A site built mostly from loops poses an awkward chemical problem: a binder has to satisfy exposed backbone and a patchwork of charges, with only scattered hydrophobic groups to rest against. Here that site belonged to a probable molybdenum cofactor guanylyltransferase from Jeotgalibacillus, and the binder was a helical miniprotein of 84 residues. None of these binders was made or assayed, so all structures and outcomes are computed.

Target (possibly one domain of the protein): MIGAVLAGGESRRFGRPKAFADWDGTPFYERAVDALNPVCDEVVLSVRKDQLGDFSEFKGKRITDLAPYESCGPLGGLYALMEQTGGDTVLTLPCDMPLFTACDAQKLKAYFEQSDLQALIPSVNGRLQPLSAIYAASCMPVITAQLEHGNFRMKSFFDQVKWKEIPHTELGIAEEAFSNINDQQTYEHLKRTAQRRRTDGTD

Starting binder: MSEEEKEERELQQEIYKLMRKIRKKAKDEPGMSFQFSFIEEEVDYGVATISDDKEFLEFLKFMLELVKEFDKELEKYLEEKRKQ

Modelled complex:
């Protein structure tokens, strides 16, 4: 299973890339790598082409969108990820979810490995999390064929694979693990929440 | 491919091409870059999750207009900044 940190987004604070926003002195992309390393055989960074130099300190593989699917949305991004990682099963994680831990990744992986699913998509209060999800290697032929026919629609992909929405409560993953850092106020709130959870002995 | 499916594909490609162009123009503008990130997330989420065909086409048309409006505001902002 390949872990894929989605590090190509922009920071909503200070105009820096999201990947380099920090959390207790740890950049968000490093935190996401640390969440996936214990549960994945390899961790890769998905970045924009203009950011390749920004991640020179990361020793793993850095991947980018691939022509001709650079403007095809999420399906094109998934194709690029799987093509550049040998078509293996992937666990994706956006770097702006700093509360998503290795324990959370293990719960998602364990559920997937006990299933016969081709995709496992968490939900939080009915809102799908398709970027914090698992996509089986067997999705690759479906994605490739669909893109070659000029169909970029994610619904069409999901209609062709065995997939499941799974509520975060059924996974035993806290709602806060899926919280995106969108602004300074949200950042400070979630940082205080994480600190309280550590001092209370909960994690 | 149906006419509706062709329209959807073309709209989606136009949105993502324009968003990439905007992102390049805004890379050194923290305020504009920040505001644009909300639009990018809305586009990505809707494209990933909307299943109803009519709702999806309406979403793409709405988002394209929103992205175009942001591009106009960004161009106005950049032109005004160059005159300082």

Each variant was built on the baseline, meaning the best design up to that point.

The first variant changed serine 51 to arginine, in a binder loop where the serine lay against target Lys155 and hydrogen-bonded through its backbone to Arg153. Computed binding went up, and this became the baseline. The arginine kept both contacts and reached target Asp159, forming a salt bridge that probably outweighed repulsion from Lys155.

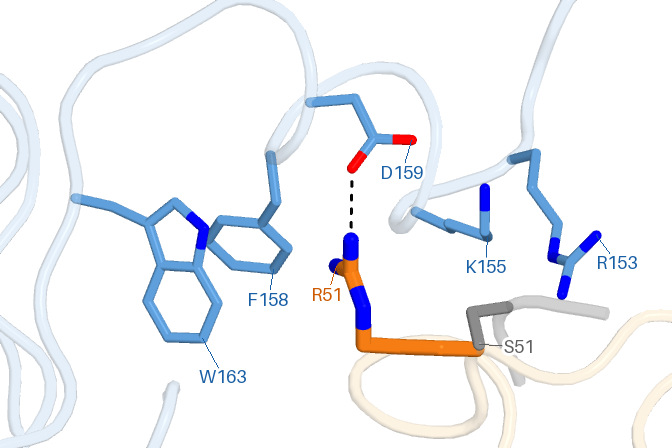
Serine 51 (gray, old) to arginine (orange, new), with target Arg153, Lys155 and Asp159 in blue. Throughout, dashed lines are the polar contacts of just the one model drawn; the discussion ignores those that don't recur across predictions.

Next came phenylalanine 34 to tryptophan, phenylalanine 56 to aspartate and glutamate 69 to isoleucine. The old residues had touched target Asn182, Arg153 and Arg197, respectively. The set was predicted to impair binding and was dropped. The binder shifted, its Trp34 meeting target residues 10 to 12 and its Asp56 pairing with Arg153. Losing the Arg197 salt bridge and the binder loop's backbone bonds to Arg153 may have cost more than these contacts returned.

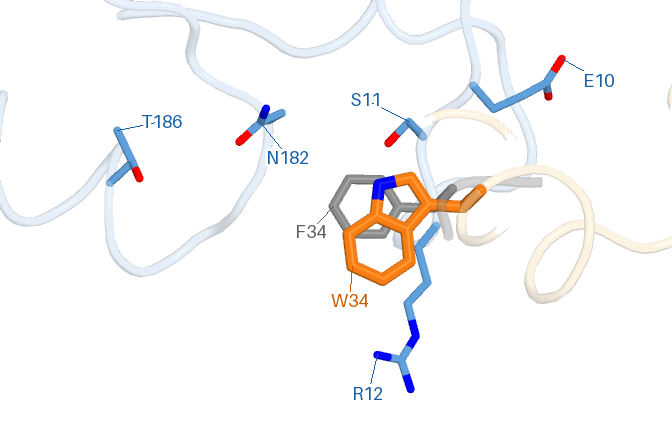
Phenylalanine 34 to tryptophan, with target Glu10, Ser11, Arg12 and Asn182.

Another variant combined glutamate 8 to glutamine, glutamate 41 to serine and phenylalanine 56 to tyrosine. Binder residues 8 and 56 had contacted target Arg153, while residue 41 paired with target Lys18 but sat near Asp96. The result was superior by the score and was kept. In a shifted pose, Tyr56 still lay against Arg153, Gln8 grazed it, and Ser41 had no lasting partner. Relief of repulsion from Asp96 was one plausible contribution.

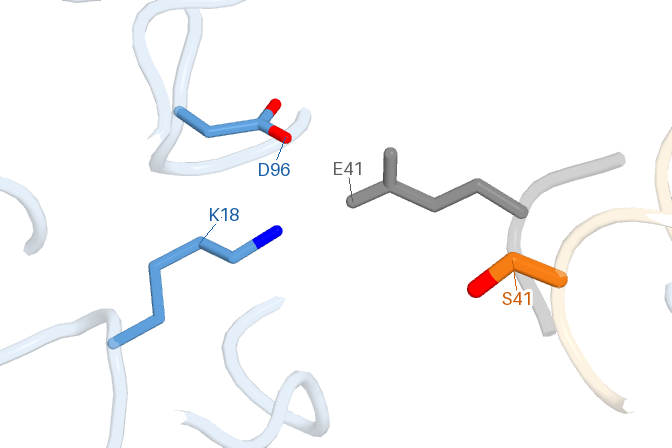
Glutamate 41 to serine, with target Lys18 and Asp96.

Phenylalanine 34 to tryptophan was then tried alone, at a second-helix position that by now rested on target Ser11, Arg12 and Arg13. It was predicted to be advantageous and was carried forward. The tryptophan lay against Arg12, where a broader ring may suit the flat, positive guanidinium group. Its earlier showing therefore probably reflected the accompanying substitutions or the different baseline.

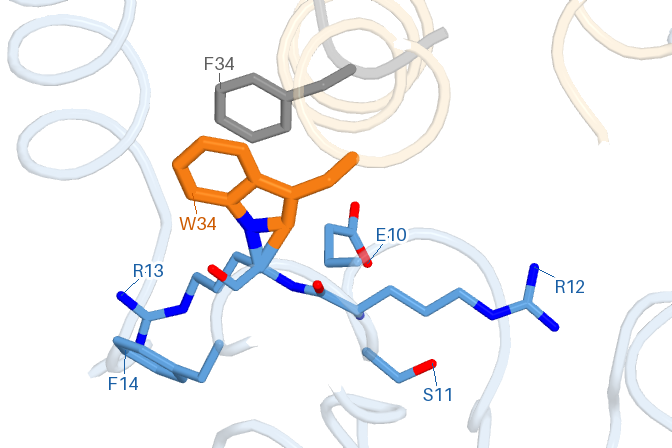
Phenylalanine 34 to tryptophan, with target Ser11, Arg12 and Arg13.

Threonine 49 to phenylalanine replaced a small residue that touched target Pro130 from the end of the second helix. Computed binding fell sharply, so threonine stayed. The ring settled against target Arg127 and Leu128 instead, suggesting that it was too bulky for the original spot.

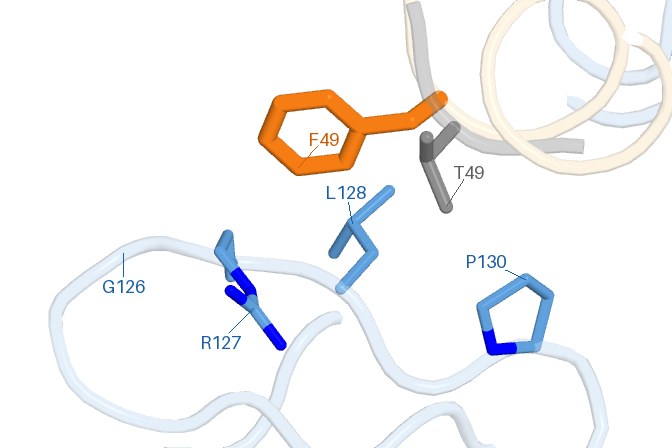
Threonine 49 to phenylalanine, with target Arg127, Leu128 and Pro130.

Glutamine 8 to glutamate and tyrosine 56 to phenylalanine, both beside target Arg153, were combined with glutamate 42 to lysine, at a position without a steady contact. The trio was predicted to be harmless, but was not adopted. Binder Glu8 regained its salt bridge to Arg153, and Phe56 kept the ring contact. That both reversions were tolerated hinted at Ser41 as the source of the earlier gain, without isolating it.

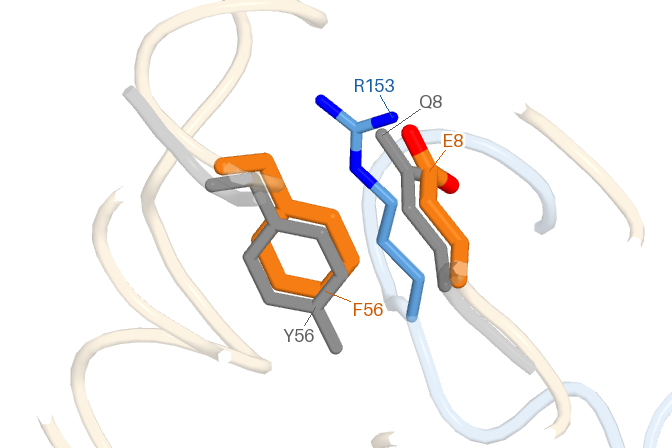
Tyrosine 56 to phenylalanine and glutamine 8 to glutamate, with target Arg153.

Arginine 51 to threonine shortened the side chain that ran past target Lys155 to Asp159. This was predicted to be very damaging and was discarded. Threonine preserved the Lys155 contact and the backbone bond to target Arg153, which pointed to the missing salt bridge as the cost on this baseline.

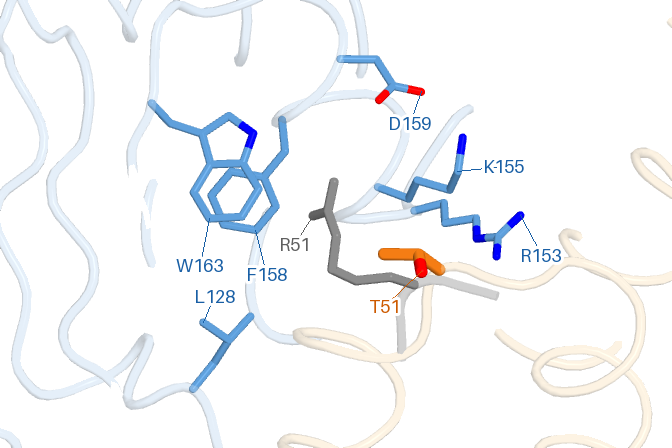
Arginine 51 to threonine, with target Arg153, Lys155 and Asp159.

Arginine 9 to leucine, glutamine 13 to phenylalanine and phenylalanine 38 to tyrosine followed. From the first helix, Arg9 had engaged target His149 and Asn151, and Gln13 had engaged Gly150 and Phe152; binder Phe38 had no regular partner. Computed binding hardly moved, and the baseline stood. Leucine still touched Asn151, position 13 lost contact, and the tyrosine only brushed target Asp183. The two old side chains' hydrogen bonds to target backbone thus seemed dispensable.

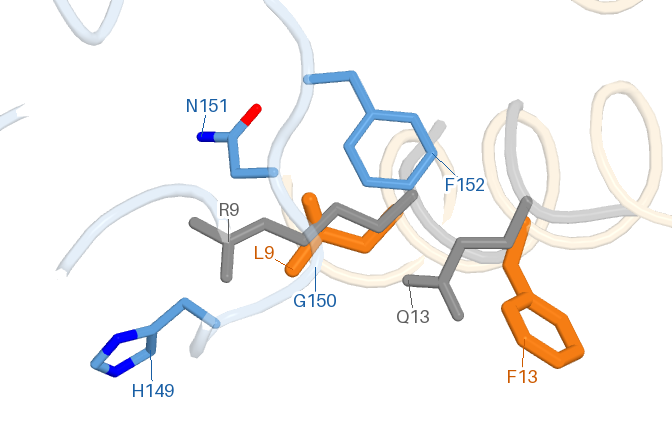
Arginine 9 to leucine and glutamine 13 to phenylalanine, with target His149 through Phe152.

The same pair facing that target loop was changed again, arginine 9 to phenylalanine and glutamine 13 to histidine, along with arginine 51 to leucine at the partner of target Asp159. This variant was far inferior by the score and was dropped. The new rings touched target Asn151 and Phe152, but the binder moved, and Leu51 retained only the backbone bond to Arg153. The lost salt bridge was a reasonable suspect, though not the only one.

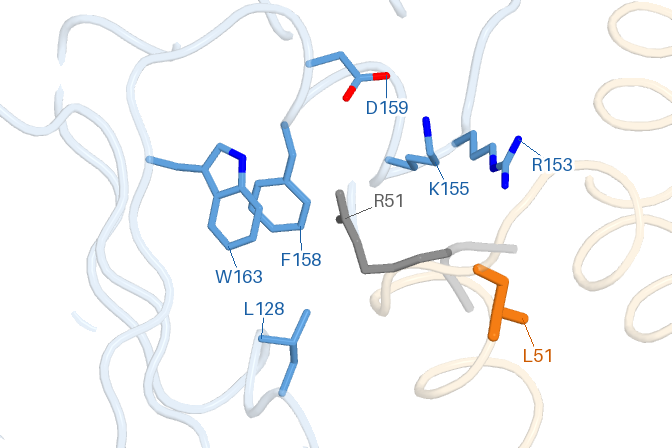
Arginine 51 to leucine, with target Arg153, Lys155 and Asp159.

Arginine 20 to tyrosine came with glutamate 42 to tyrosine and aspartate 44 to alanine. The arginine had contacted target Glu70 and Ser71, the aspartate Pro74, and the glutamate nothing consistently. Computed binding went down steeply, and none was kept. Binder Tyr20 replaced the Glu70 salt bridge with a hydrogen bond, Ala44 scarcely reached Pro74, and Tyr42 found no partner. Binder Arg51 also lost target Asp159, so several losses may have added up.

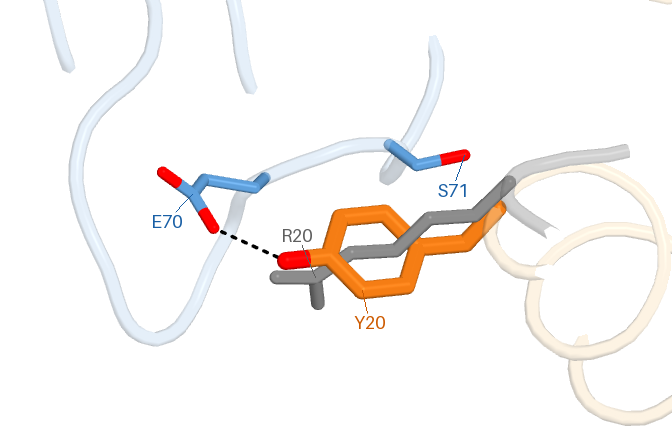
Arginine 20 to tyrosine, with target Glu70 and Ser71.

Arginine 51 to aspartate, tyrosine 56 to glutamine and leucine 66 to phenylalanine altered the partner of target Asp159, the ring on target Arg153 and a noncontacting third-helix residue. Together they were predicted to be very harmful, leaving the baseline in place. Binder Asp51 and Gln56 still contacted Arg153, but the pose shifted and the salt bridge vanished. An acid near Asp159 and the loss of the ring could both have contributed.

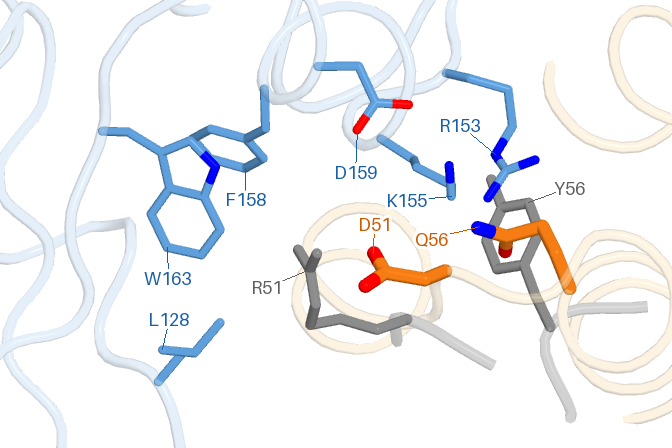
Arginine 51 to aspartate and tyrosine 56 to glutamine, with target Arg153, Lys155 and Asp159.

The next variant carried isoleucine 22 to leucine, tryptophan 34 to methionine and phenylalanine 38 to aspartate. Only the tryptophan had held a steady contact, with target Arg12. The set was predicted to be tolerated, without displacing the baseline. Methionine lay against target Glu10 and Arg12, and the aspartate paired with Arg12, perhaps compensating for the missing indole. Meanwhile binder Arg51 switched from target Asp159 to Glu165.

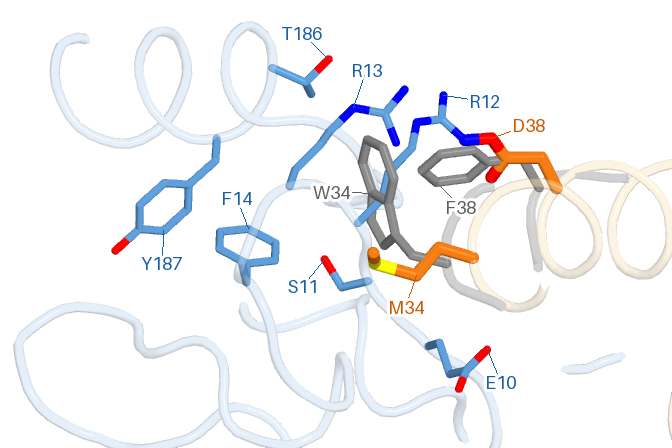
Tryptophan 34 to methionine and phenylalanine 38 to aspartate, with target Glu10 and Arg12.

Arginine 9 to glycine removed the side chain that touched target Asn151 and bonded to the His149 backbone. It was predicted to impair binding and was not retained. Glycine made no stable contact, and binder Tyr16 and Val47 both came away from target Phe152. Since leucine had been tolerated here, lost packing or a less stable helix seemed likelier than lost charge.

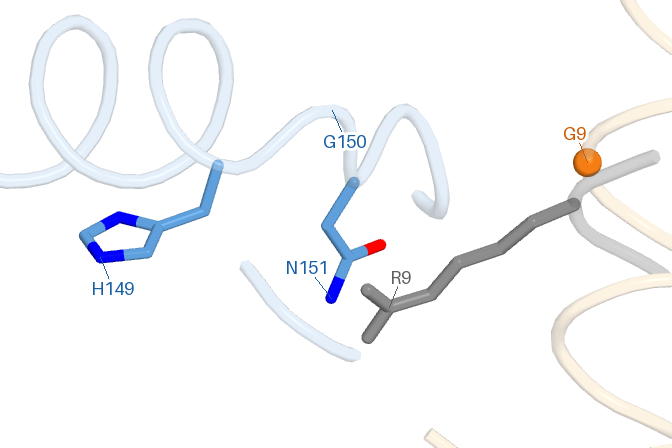
Arginine 9 to glycine, with target His149, Gly150 and Asn151.

Arginine 9 to tyrosine, at that same contact, was joined by tyrosine 16 to lysine and serine 37 to histidine. Binder Tyr16 had covered target Ser71, Gly73 and Phe152, and Ser37 had touched target Glu10. Computed binding dropped heavily, and the variant was set aside. The binder could not be placed reliably, so no contacts were available to explain the result.

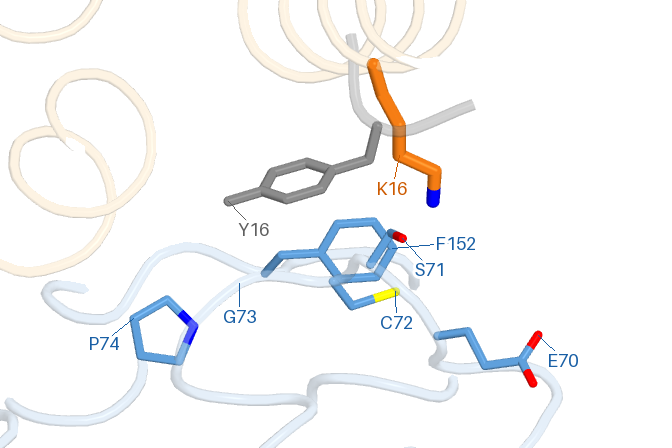
Tyrosine 16 to lysine, with target Ser71, Gly73 and Phe152.

Arginine 9 to isoleucine, phenylalanine 38 to aspartate and tyrosine 56 to phenylalanine were then combined. The arginine had met target His149 and Asn151, the tyrosine Arg153, and the phenylalanine nothing steadily. This was predicted to improve binding and became the baseline. Binder Ile9 and Phe56 kept the Asn151 and Arg153 contacts, Asp38 had no fixed partner, and Arg51 gained target Leu128. The contacts did not clearly explain the gain or credit any one substitution.

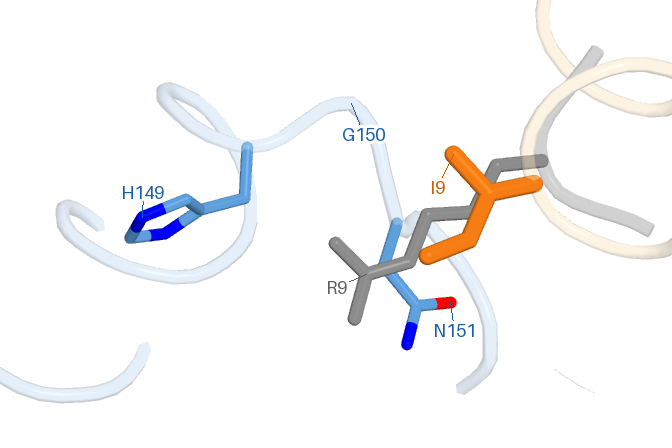
Arginine 9 to isoleucine, with target His149, Gly150 and Asn151.

Arginine 20 to isoleucine replaced a first-helix residue that hydrogen-bonded to the backbone of target Glu70 and Ser71. Computed binding stayed about level, and arginine remained. Isoleucine still leaned on Ser71, suggesting that those bonds added little net benefit.

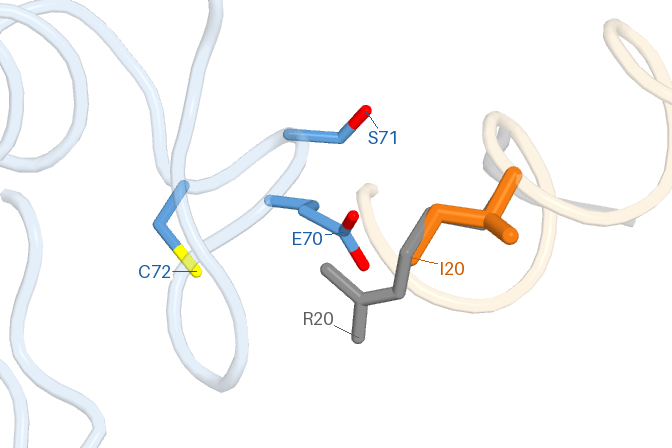
Arginine 20 to isoleucine, with target Glu70, Ser71 and Cys72.

Glycine 31 to glutamate and tyrosine 45 to glutamate accompanied arginine 51 to threonine. The glycine had lacked a partner, the tyrosine had grazed target Arg127, and the arginine now touched target Gly126, Leu128, Arg153 and Lys155 while pairing with Glu165. The combination was predicted to be harmless, and the baseline was unchanged. Threonine lost Gly126 and Glu165, and binder Glu45 made no steady contact, but Glu31 formed a salt bridge with target Arg12. That bridge may have offset the loss, or Arg51 may have mattered less on this baseline.

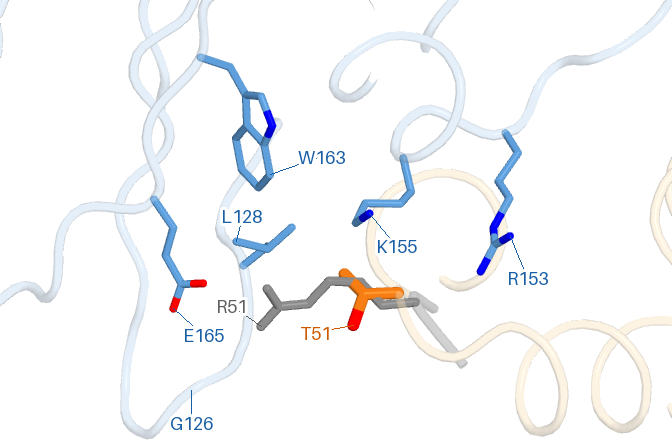
Arginine 51 to threonine, with target Gly126, Leu128, Lys155 and Glu165.

The best design therefore carried Gln8, Ile9, Trp34, Asp38, Ser41 and Arg51. It was far superior to the start by the score, with a confidently predicted interface.

Final binder: MSEEEKEQIELQQEIYKLMRKIRKKAKDEPGMSWQFSDIESEVDYGVATIRDDKEFLEFLKFMLELVKEFDKELEKYLEEKRKQ

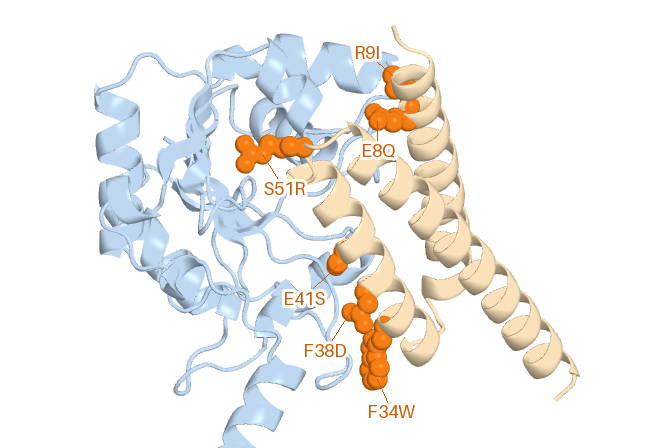
The final complex, with the target pale blue, the binder pale orange and side chains that differ from the start as orange spheres.

Overall, the predictions favored a binder that surrounded target Arg153, using the backbone of residues 50 to 52, an acid at 53 and an aromatic ring at 56. Binder Tyr16 spanned target Ser71 to Gly73 and Phe152, while Gln12 and Val47 bonded to nearby target backbone, although none of these three was varied alone. The preferred side chains were arginine at 51, within reach of target Asp159 or Glu165; tryptophan at 34, against target Arg12; a small residue at 49; and an aliphatic residue or arginine at 9, against target Asn151. A small neutral residue at 41 probably helped, while positions 13 and 20 allowed some latitude. The predictions argued against glycine at 9, phenylalanine at 49, and giving up the salt bridge at 51 with nothing in return. Less certainly, because other substitutions came along, they also argued against removing the rings at 16 and 56.